User: The target is a polyketide synthase from Actinomycetes, possibly just one domain of it.

Target sequence: MPVVFLTAYYALRVLAQVQPGESVLVHAAAGGVGMAAVQLARLWGLEVFATASRGKWDTLHTMGCDNTHVADSRTLAFEETFWLTTEGRGVDVVLNSLAGEFTDASLRLLPRGGRFIEMGKTEFGTPRSLPRTILGWPTGLST

Starting minibinder: MDDDMKYIARRVFPKMRKTVKYFENENPDSKKFKKLKKVFYQIEKLVKKLESDDDDDEEELLGEIDSLVMEFIEREVEVVKEIREQQ

The predicted pose of the binder on its target:
Amino acid sequence: MPVVFLTAYYALRVLAQVQPGESVLVHAAAGGVGMAAVQLARLWGLEVFATASRGKWDTLHTMGCDNTHVADSRTLAFEETFWLTTEGRGVDVVLNSLAGEFTDASLRLLPRGGRFIEMGKTEFGTPRSLPRTILGWPTGLST
Amino acid sequence: MDDDMKYIARRVFPKMRKTVKYFENENPDSKKFKKLKKVFYQIEKLVKKLESDDDDDEEELLGEIDSLVMEFIEREVEVVKEIREQQ
Repeated sequence: MPVVFLTAYYALRVLAQVQPGESVLVHAAAGGVGMAAVQLARLWGLEVFATASRGKWDTLHTMGCDNTHVADSRTLAFEETFWLTTEGRGVDVVLNSLAGEFTDASLRLLPRGGRFIEMGKTEFGTPRSLPRTILGWPTGLST
Repeated sequence: MDDDMKYIARRVFPKMRKTVKYFENENPDSKKFKKLKKVFYQIEKLVKKLESDDDDDEEELLGEIDSLVMEFIEREVEVVKEIREQQ
């Protein structure tokens, strides 16, 4: 049984502590937890930005995301697209399930004080809030 | 894995309790609030059962809790709208 709403609630309300009027970027938003996160965020009055493969964009549109808030999850174009849509404000929260350079691009959209929530697999499969400087979590990788 | 989901449920449930307490202080006689509170108690019952039961029911209990979480949020939105309309 998918436990998608419980996971999305935890990421948004417990870890990220979202407030009405804030914005959230949901990567891979057409996946089970991603779709739940979009739904909850919209119910709570957040501005939602989403990435997914282009074949899944109709799903995002059905959930209420318009084209200025949707981008391809397989390219880095979301950074420029969402920077323009937010008129340089960026987003307040990132729910990240993508790897590599997508993390850096997401952090560039995240102003100081924003929250980065890792939704991808950890050893425990639990969403985690990561500091803006990921020195504590990958301590062995930093000096 | 059910241990990760049990951990998540234990972190989510107190937040829901705070929400219910806040709305109870704001408008305890509201019909919409009473519906929210009923859903909260259903979640509470299942969370307690999850903590005490054998493994064979855990997946079903988590699925029931997940559905109730969505209903809780829908009811919460209704209570918020009611409060805003009264201001």

Reply: All the structures and outcomes discussed here are computed, and none is measured in an experiment.

User: What does V12->I/M70->W do to the binder?

Reply: It comes out behind the starting sequence in the prediction. On binder helix 1, I12 meets the same target residues as valine: L6, Y9 and Y10. On helix 3, W70 keeps methionine's contacts with target F5 and L43 and adds Q39 and L40, while binder I65 picks up target L6. Both side chains are bulkier, but the contacts don't explain the setback. The starting sequence remains the parent sequence.

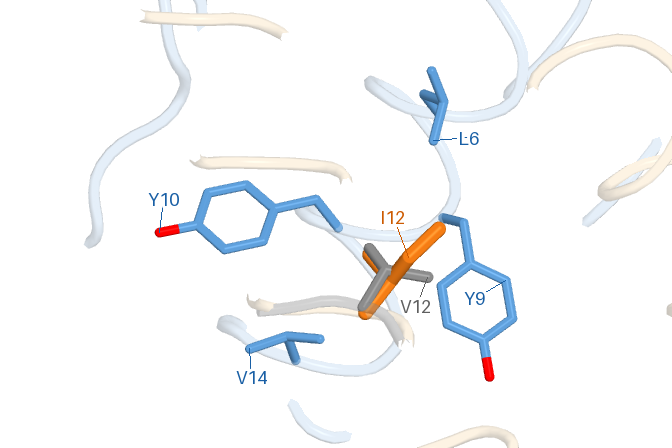
Binder V12->I is shown with target L6, Y9, Y10 and V14, with the old side chain gray, the new one orange and target residues blue. Here and below, any dashes link polar atoms that lie close in one sampled model; the description keeps to bonds found in a majority of the models.

User: What about M5->G/K15->D, both on helix 1?

Reply: This variant comes out ahead in the prediction and becomes the parent sequence. Binder K15 only rests against target Y9, whereas D15 also hydrogen bonds to it, touches V14 and forms a salt bridge with R13. A negative charge plausibly suits the neighborhood of that arginine better than a positive one.

G5 gives up most of methionine's contact with target V3, while binder I8 gains target T7, and binder A9 and I65 gain target L6. The mutations arrive together, so neither can take sole credit.

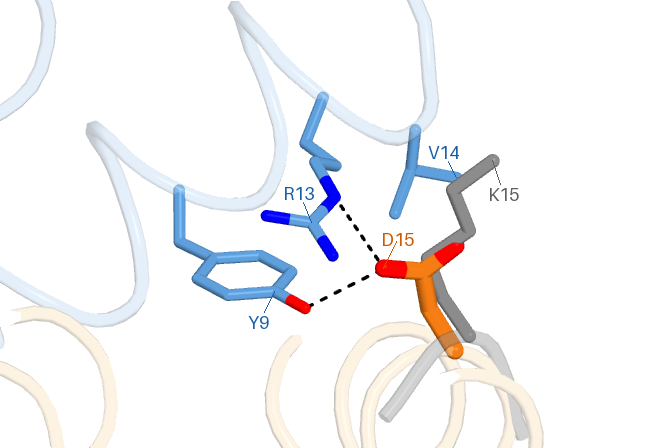
Binder K15->D is shown with target Y9, R13 and V14.

User: How does I8->V/D15->E/V77->L compare?

Reply: It falls behind the parent sequence in the prediction and is dropped. Binder E15 keeps the charge but loses the bonds to target Y9 and R13, only grazing V14, so side-chain length may matter here. V8 retains target L6 and Y10 but loses T7, and L77 meets target L43 as valine does. Elsewhere, binder I73 loses target L43 and binder E76 loses a hydrogen bond to target W44, despite new contacts with target V3 and V4.

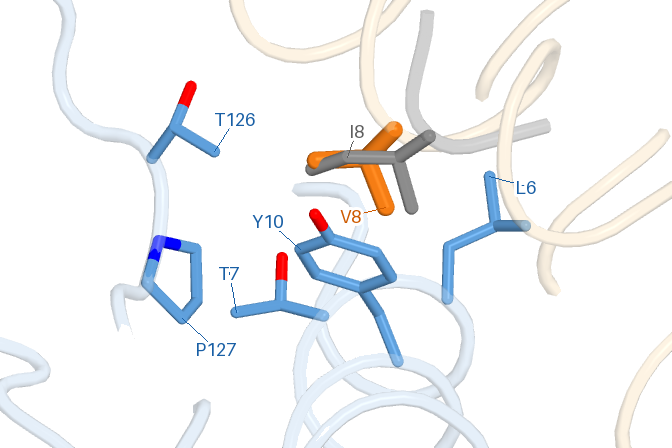
Binder I8->V is shown with target L6, T7, Y10, T126 and P127.

User: What happens with R11->Y/D66->Y?

Reply: The prediction puts it far behind, with no reliable placement on the target. In the parent sequence, binder R11 lies against target Y10. Binder D66, on helix 3, touches target V3 and F5 and hydrogen bonds to the backbone of V4, F5 and L6. A small carboxylate is well suited to capping exposed backbone amides at the start of a helix, and a bulky tyrosine is unlikely to do that job. R11->Y may contribute too.

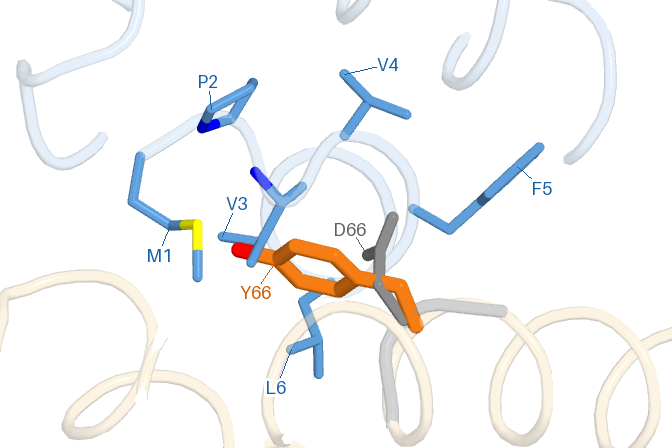
Binder D66->Y is shown with target M1 through L6, with the variant laid onto the parent sequence's pose.

User: And V12->I/D66->Y/F72->N?

Reply: This also lands far behind in the prediction, and its position on the target is uncertain. In the parent sequence, binder V12 sits among target L6, Y9 and Y10, while F72 only brushes target Y9. I12 still docks in the first variant, so the shared D66->Y, which removes the aspartate that bonds to the target backbone, is the likeliest cause.

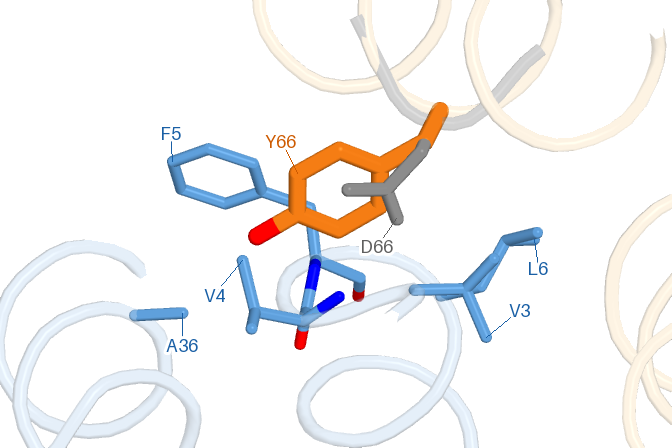
Binder D66->Y is shown with target V3 through L6 and A36, with the variant laid onto the parent sequence's pose.

User: What does G63->I/E76->N do on helix 3?

Reply: It comes out far behind in the prediction, and the binder docks differently. Binder E76 forms a salt bridge with target R13 and a hydrogen bond to W44, while G63 just skims target M1. Neither replacement holds a consistent contact. The shorter, neutral asparagine cannot supply that salt bridge, which may explain the shift, though the added bulk at 63 could also matter.

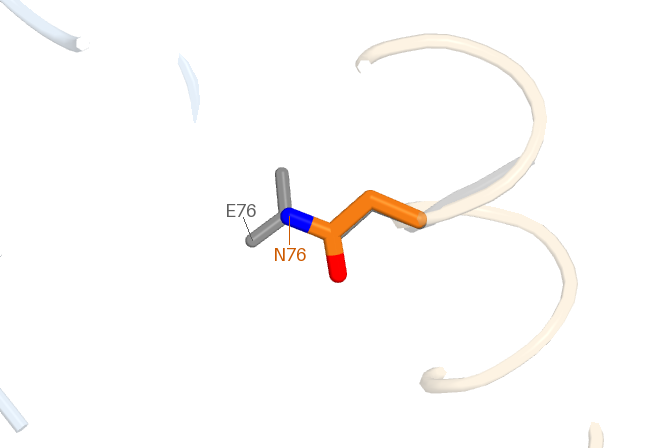
Binder E76->N is shown with the old binder laid onto the new pose, and no target residue is near enough to draw.

User: How about V12->F/L62->I/E76->R?

Reply: The variant trails far behind in the prediction, and no dependable pose emerges. Binder R76 puts a positive charge where glutamate pairs with target R13. F12 may crowd the spot that valine fills among target L6, Y9 and Y10, and I62 replaces a leucine touching target M1. Charge repulsion and crowding are both plausible, and this variant cannot separate them.

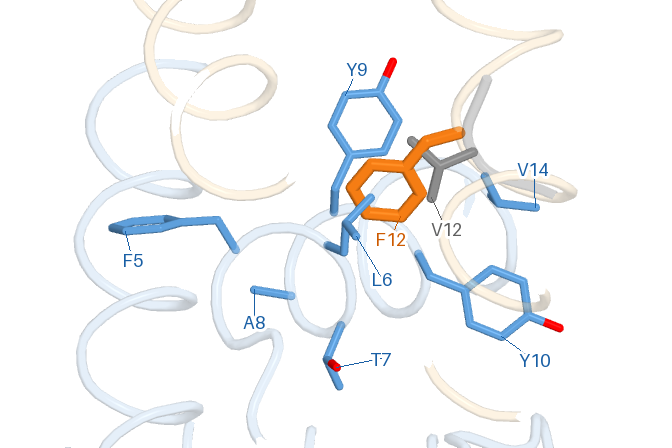
Binder V12->F is shown with target F5 through Y10 and V14, with the variant laid onto the parent sequence's pose.

User: Where does E59->Q/V77->I stand?

Reply: It comes out level in the prediction, so the parent sequence is unchanged. Binder Q59 lets go of target M1, and I77 keeps valine's contact with target L43. Binder A9 loses target L6, and binder E76 loses its hydrogen bond to target W44, so these lost contacts seem dispensable.

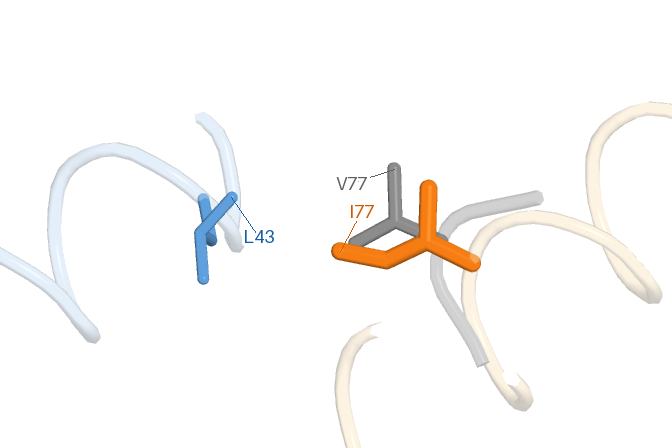
Binder V77->I is shown with target L43.

User: What about D4->K/E76->S?

Reply: It ends up far behind in the prediction, in another pose. Binder D4, on helix 1, touches target F124 and hydrogen bonds to T126 in a loop, whereas K4 is found at target L43. Binder S76 makes no lasting contact in place of glutamate's links to target R13 and W44. Every variant replacing E76 loses the original pose, which suggests its salt bridge helps orient the binder, although it is never mutated alone.

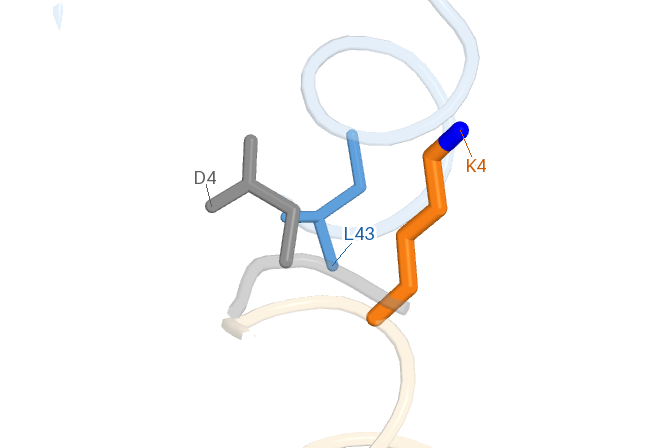
Binder D4->K is shown with target L43, with the old binder laid onto the new pose.

User: And I8->V/F72->M?

Reply: The prediction has it about even, and it is not kept. Binder V8 again holds target L6 and Y10 without T7, M72 loses phenylalanine's faint contact with target Y9, and binder A9 loses target L6. Since V8 is tolerated here, the setback of I8->V/D15->E/V77->L more likely comes from its other mutations.

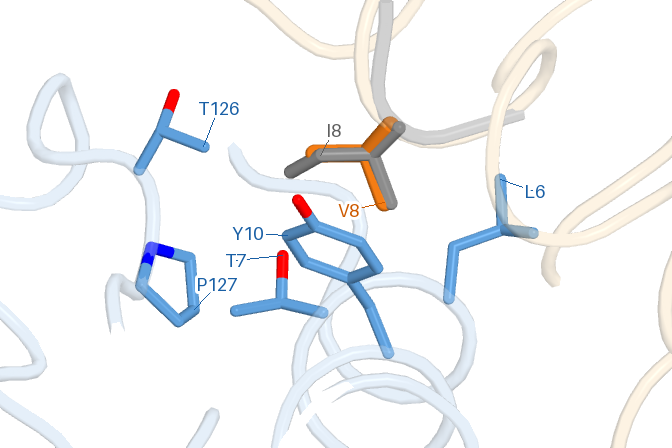
Binder I8->V is shown with target L6, T7, Y10, T126 and P127.

User: What does Y7->H/M70->F/I73->V give?

Reply: It comes out ahead in the prediction, and all three mutations enter the parent sequence. Binder F70 keeps methionine's contacts with target F5 and L43 but drops Q39. The smaller V73 retains isoleucine's partners, target Y9, L40, L43 and W44. On helix 1, H7 only grazes target Y10 and T126, where tyrosine rests against T126. A ring at 70 with a smaller neighbor one turn away may fit this hydrophobic patch better, but the contacts show no clear gain and no mutation is isolated.

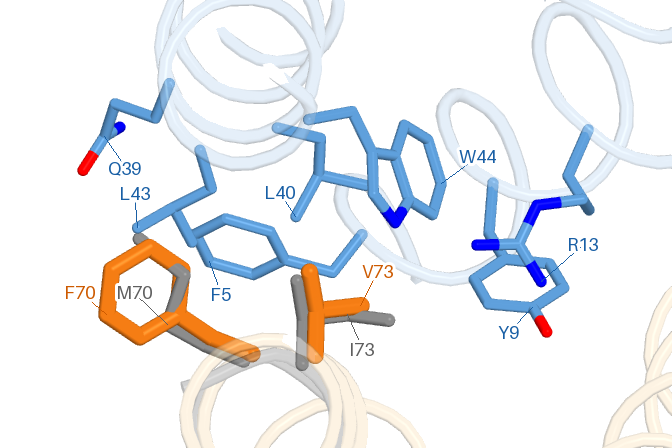
Binder I73->V/M70->F is shown with target F5, Y9, R13, Q39, L40, L43 and W44.

User: How does M1->L/V77->S fare?

Reply: It ties in the prediction and is set aside. At the binder's N-terminus, L1 loses methionine's contact with target P2. S77 still touches target L43, so this position apparently does not need a hydrophobic side chain.

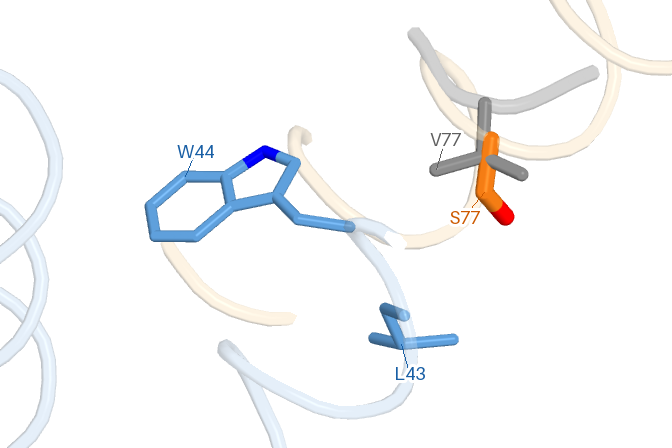
Binder V77->S is shown with target L43 and W44.

User: What about G5->M/M16->I/E74->Q?

Reply: This is about level in the prediction, leaving the parent sequence in place. Binder M5 regains its contact with target V3, I16 meets target Y9 as methionine does, and Q74 has less contact with target L43 than glutamate. Binder F70 gains target L40, while binder I8 loses target T7. Restoring M5 at no evident cost suggests that K15->D drives the earlier gain.

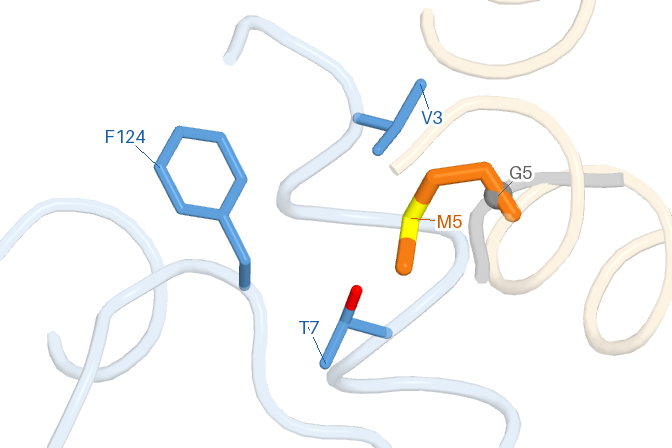
Binder G5->M is shown with target V3, T7 and F124.

User: And M1->D/F70->N/E74->Y?

Reply: It neither gains nor loses ground in the prediction, and is not carried forward. Binder D1 releases target P2, N70 keeps target F5 but loses L43, and Y74 only brushes L43. Binder D4 also loses its hydrogen bond to target T126. That a small polar residue serves at 70 argues against crediting the phenylalanine ring alone for the earlier improvement.

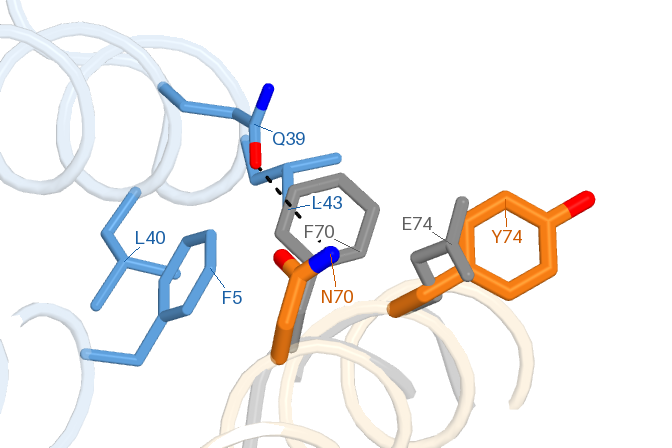
Binder F70->N/E74->Y is shown with target F5, Q39, L40 and L43.

User: What happens with D4->Y/M16->F/E74->D?

Reply: The prediction shows a draw, so the parent sequence stays. Binder Y4 trades aspartate's hydrogen bond to target T126 for one to T7, and lies against V3, G125 and T126. F16 keeps target Y9, D74 scarcely reaches target L43, and binder A9 loses target L6. Aspartate thus seems optional at 4, which points toward E76->S in the D4->K/E76->S result.

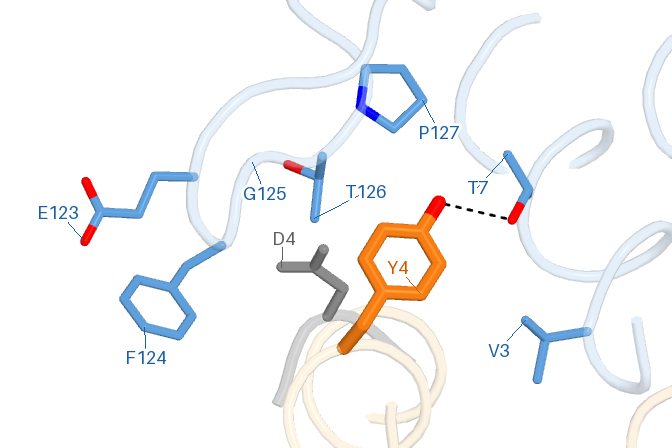
Binder D4->Y is shown with target V3, T7 and E123 through P127.

User: How does M16->K/F70->M/E74->Q compare?

Reply: It comes out far behind in the prediction and is discarded. Binder K16 still touches target Y9 and now hydrogen bonds to it, while binder D15 loses its own hydrogen bond to Y9. Binder I8 and A9 also lose target T7 and L6, respectively. M70 keeps target F5 and L43, and Q74 keeps L43.

Both M70 and Q74 are tolerated in other variants, so lysine is the main suspect. It may compete with D15 and bring an unwelcome charge to a spot where methionine, isoleucine and phenylalanine all fit.

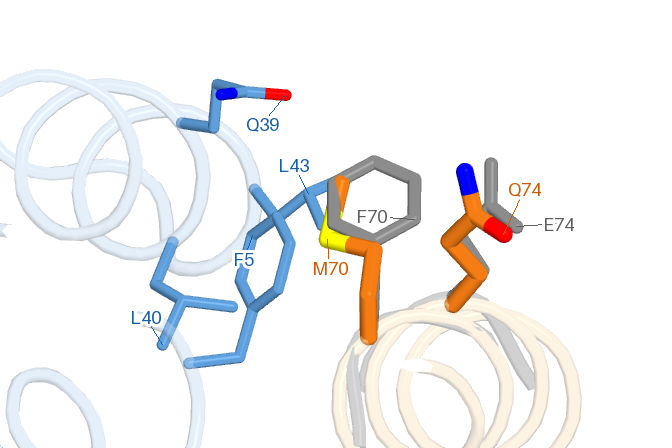
Binder F70->M/E74->Q is shown with target F5, Q39, L40 and L43.

User: Which design is best overall?

Reply: The one carrying M5->G/Y7->H/K15->D/M70->F/I73->V, which comes out ahead of the start and has a confidently predicted interface.

Final sequence: MDDDGKHIARRVFPDMRKTVKYFENENPDSKKFKKLKKVFYQIEKLVKKLESDDDDDEEELLGEIDSLVFEFVEREVEVVKEIREQQ

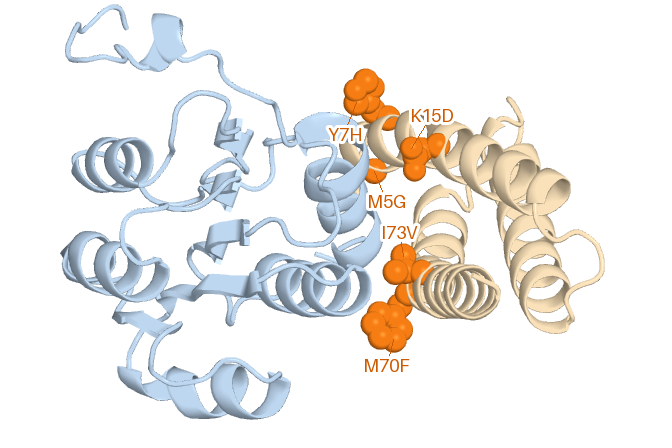
The whole final complex is shown with the target pale blue, the binder pale orange and the side chains that differ from the start as orange spheres.

User: What does this target want from a binder?

Reply: The predictions favor three acidic anchors on the binder: D66 against the backbone of target V4 to L6, D15 at target Y9 and R13, and E76 at target R13. Around them they favor modest hydrophobic side chains, with isoleucine or valine at 8 and valine at 12 against target L6 and Y10. Binder V69 and V73 cover the patch of target F5, Y9, L40, L43 and W44, and a nonpolar residue at 16 rests on target Y9. The best design has phenylalanine at 70, though that position tolerates other residues, as do 1, 4, 5, 74 and 77.

The predictions disfavor tyrosine at 66, loss of the acid at 76 and lysine at 16, and less clearly glutamate at 15 or extra bulk at 12. Each of these is inferred from variants carrying several mutations, and whether any design really binds is unknown.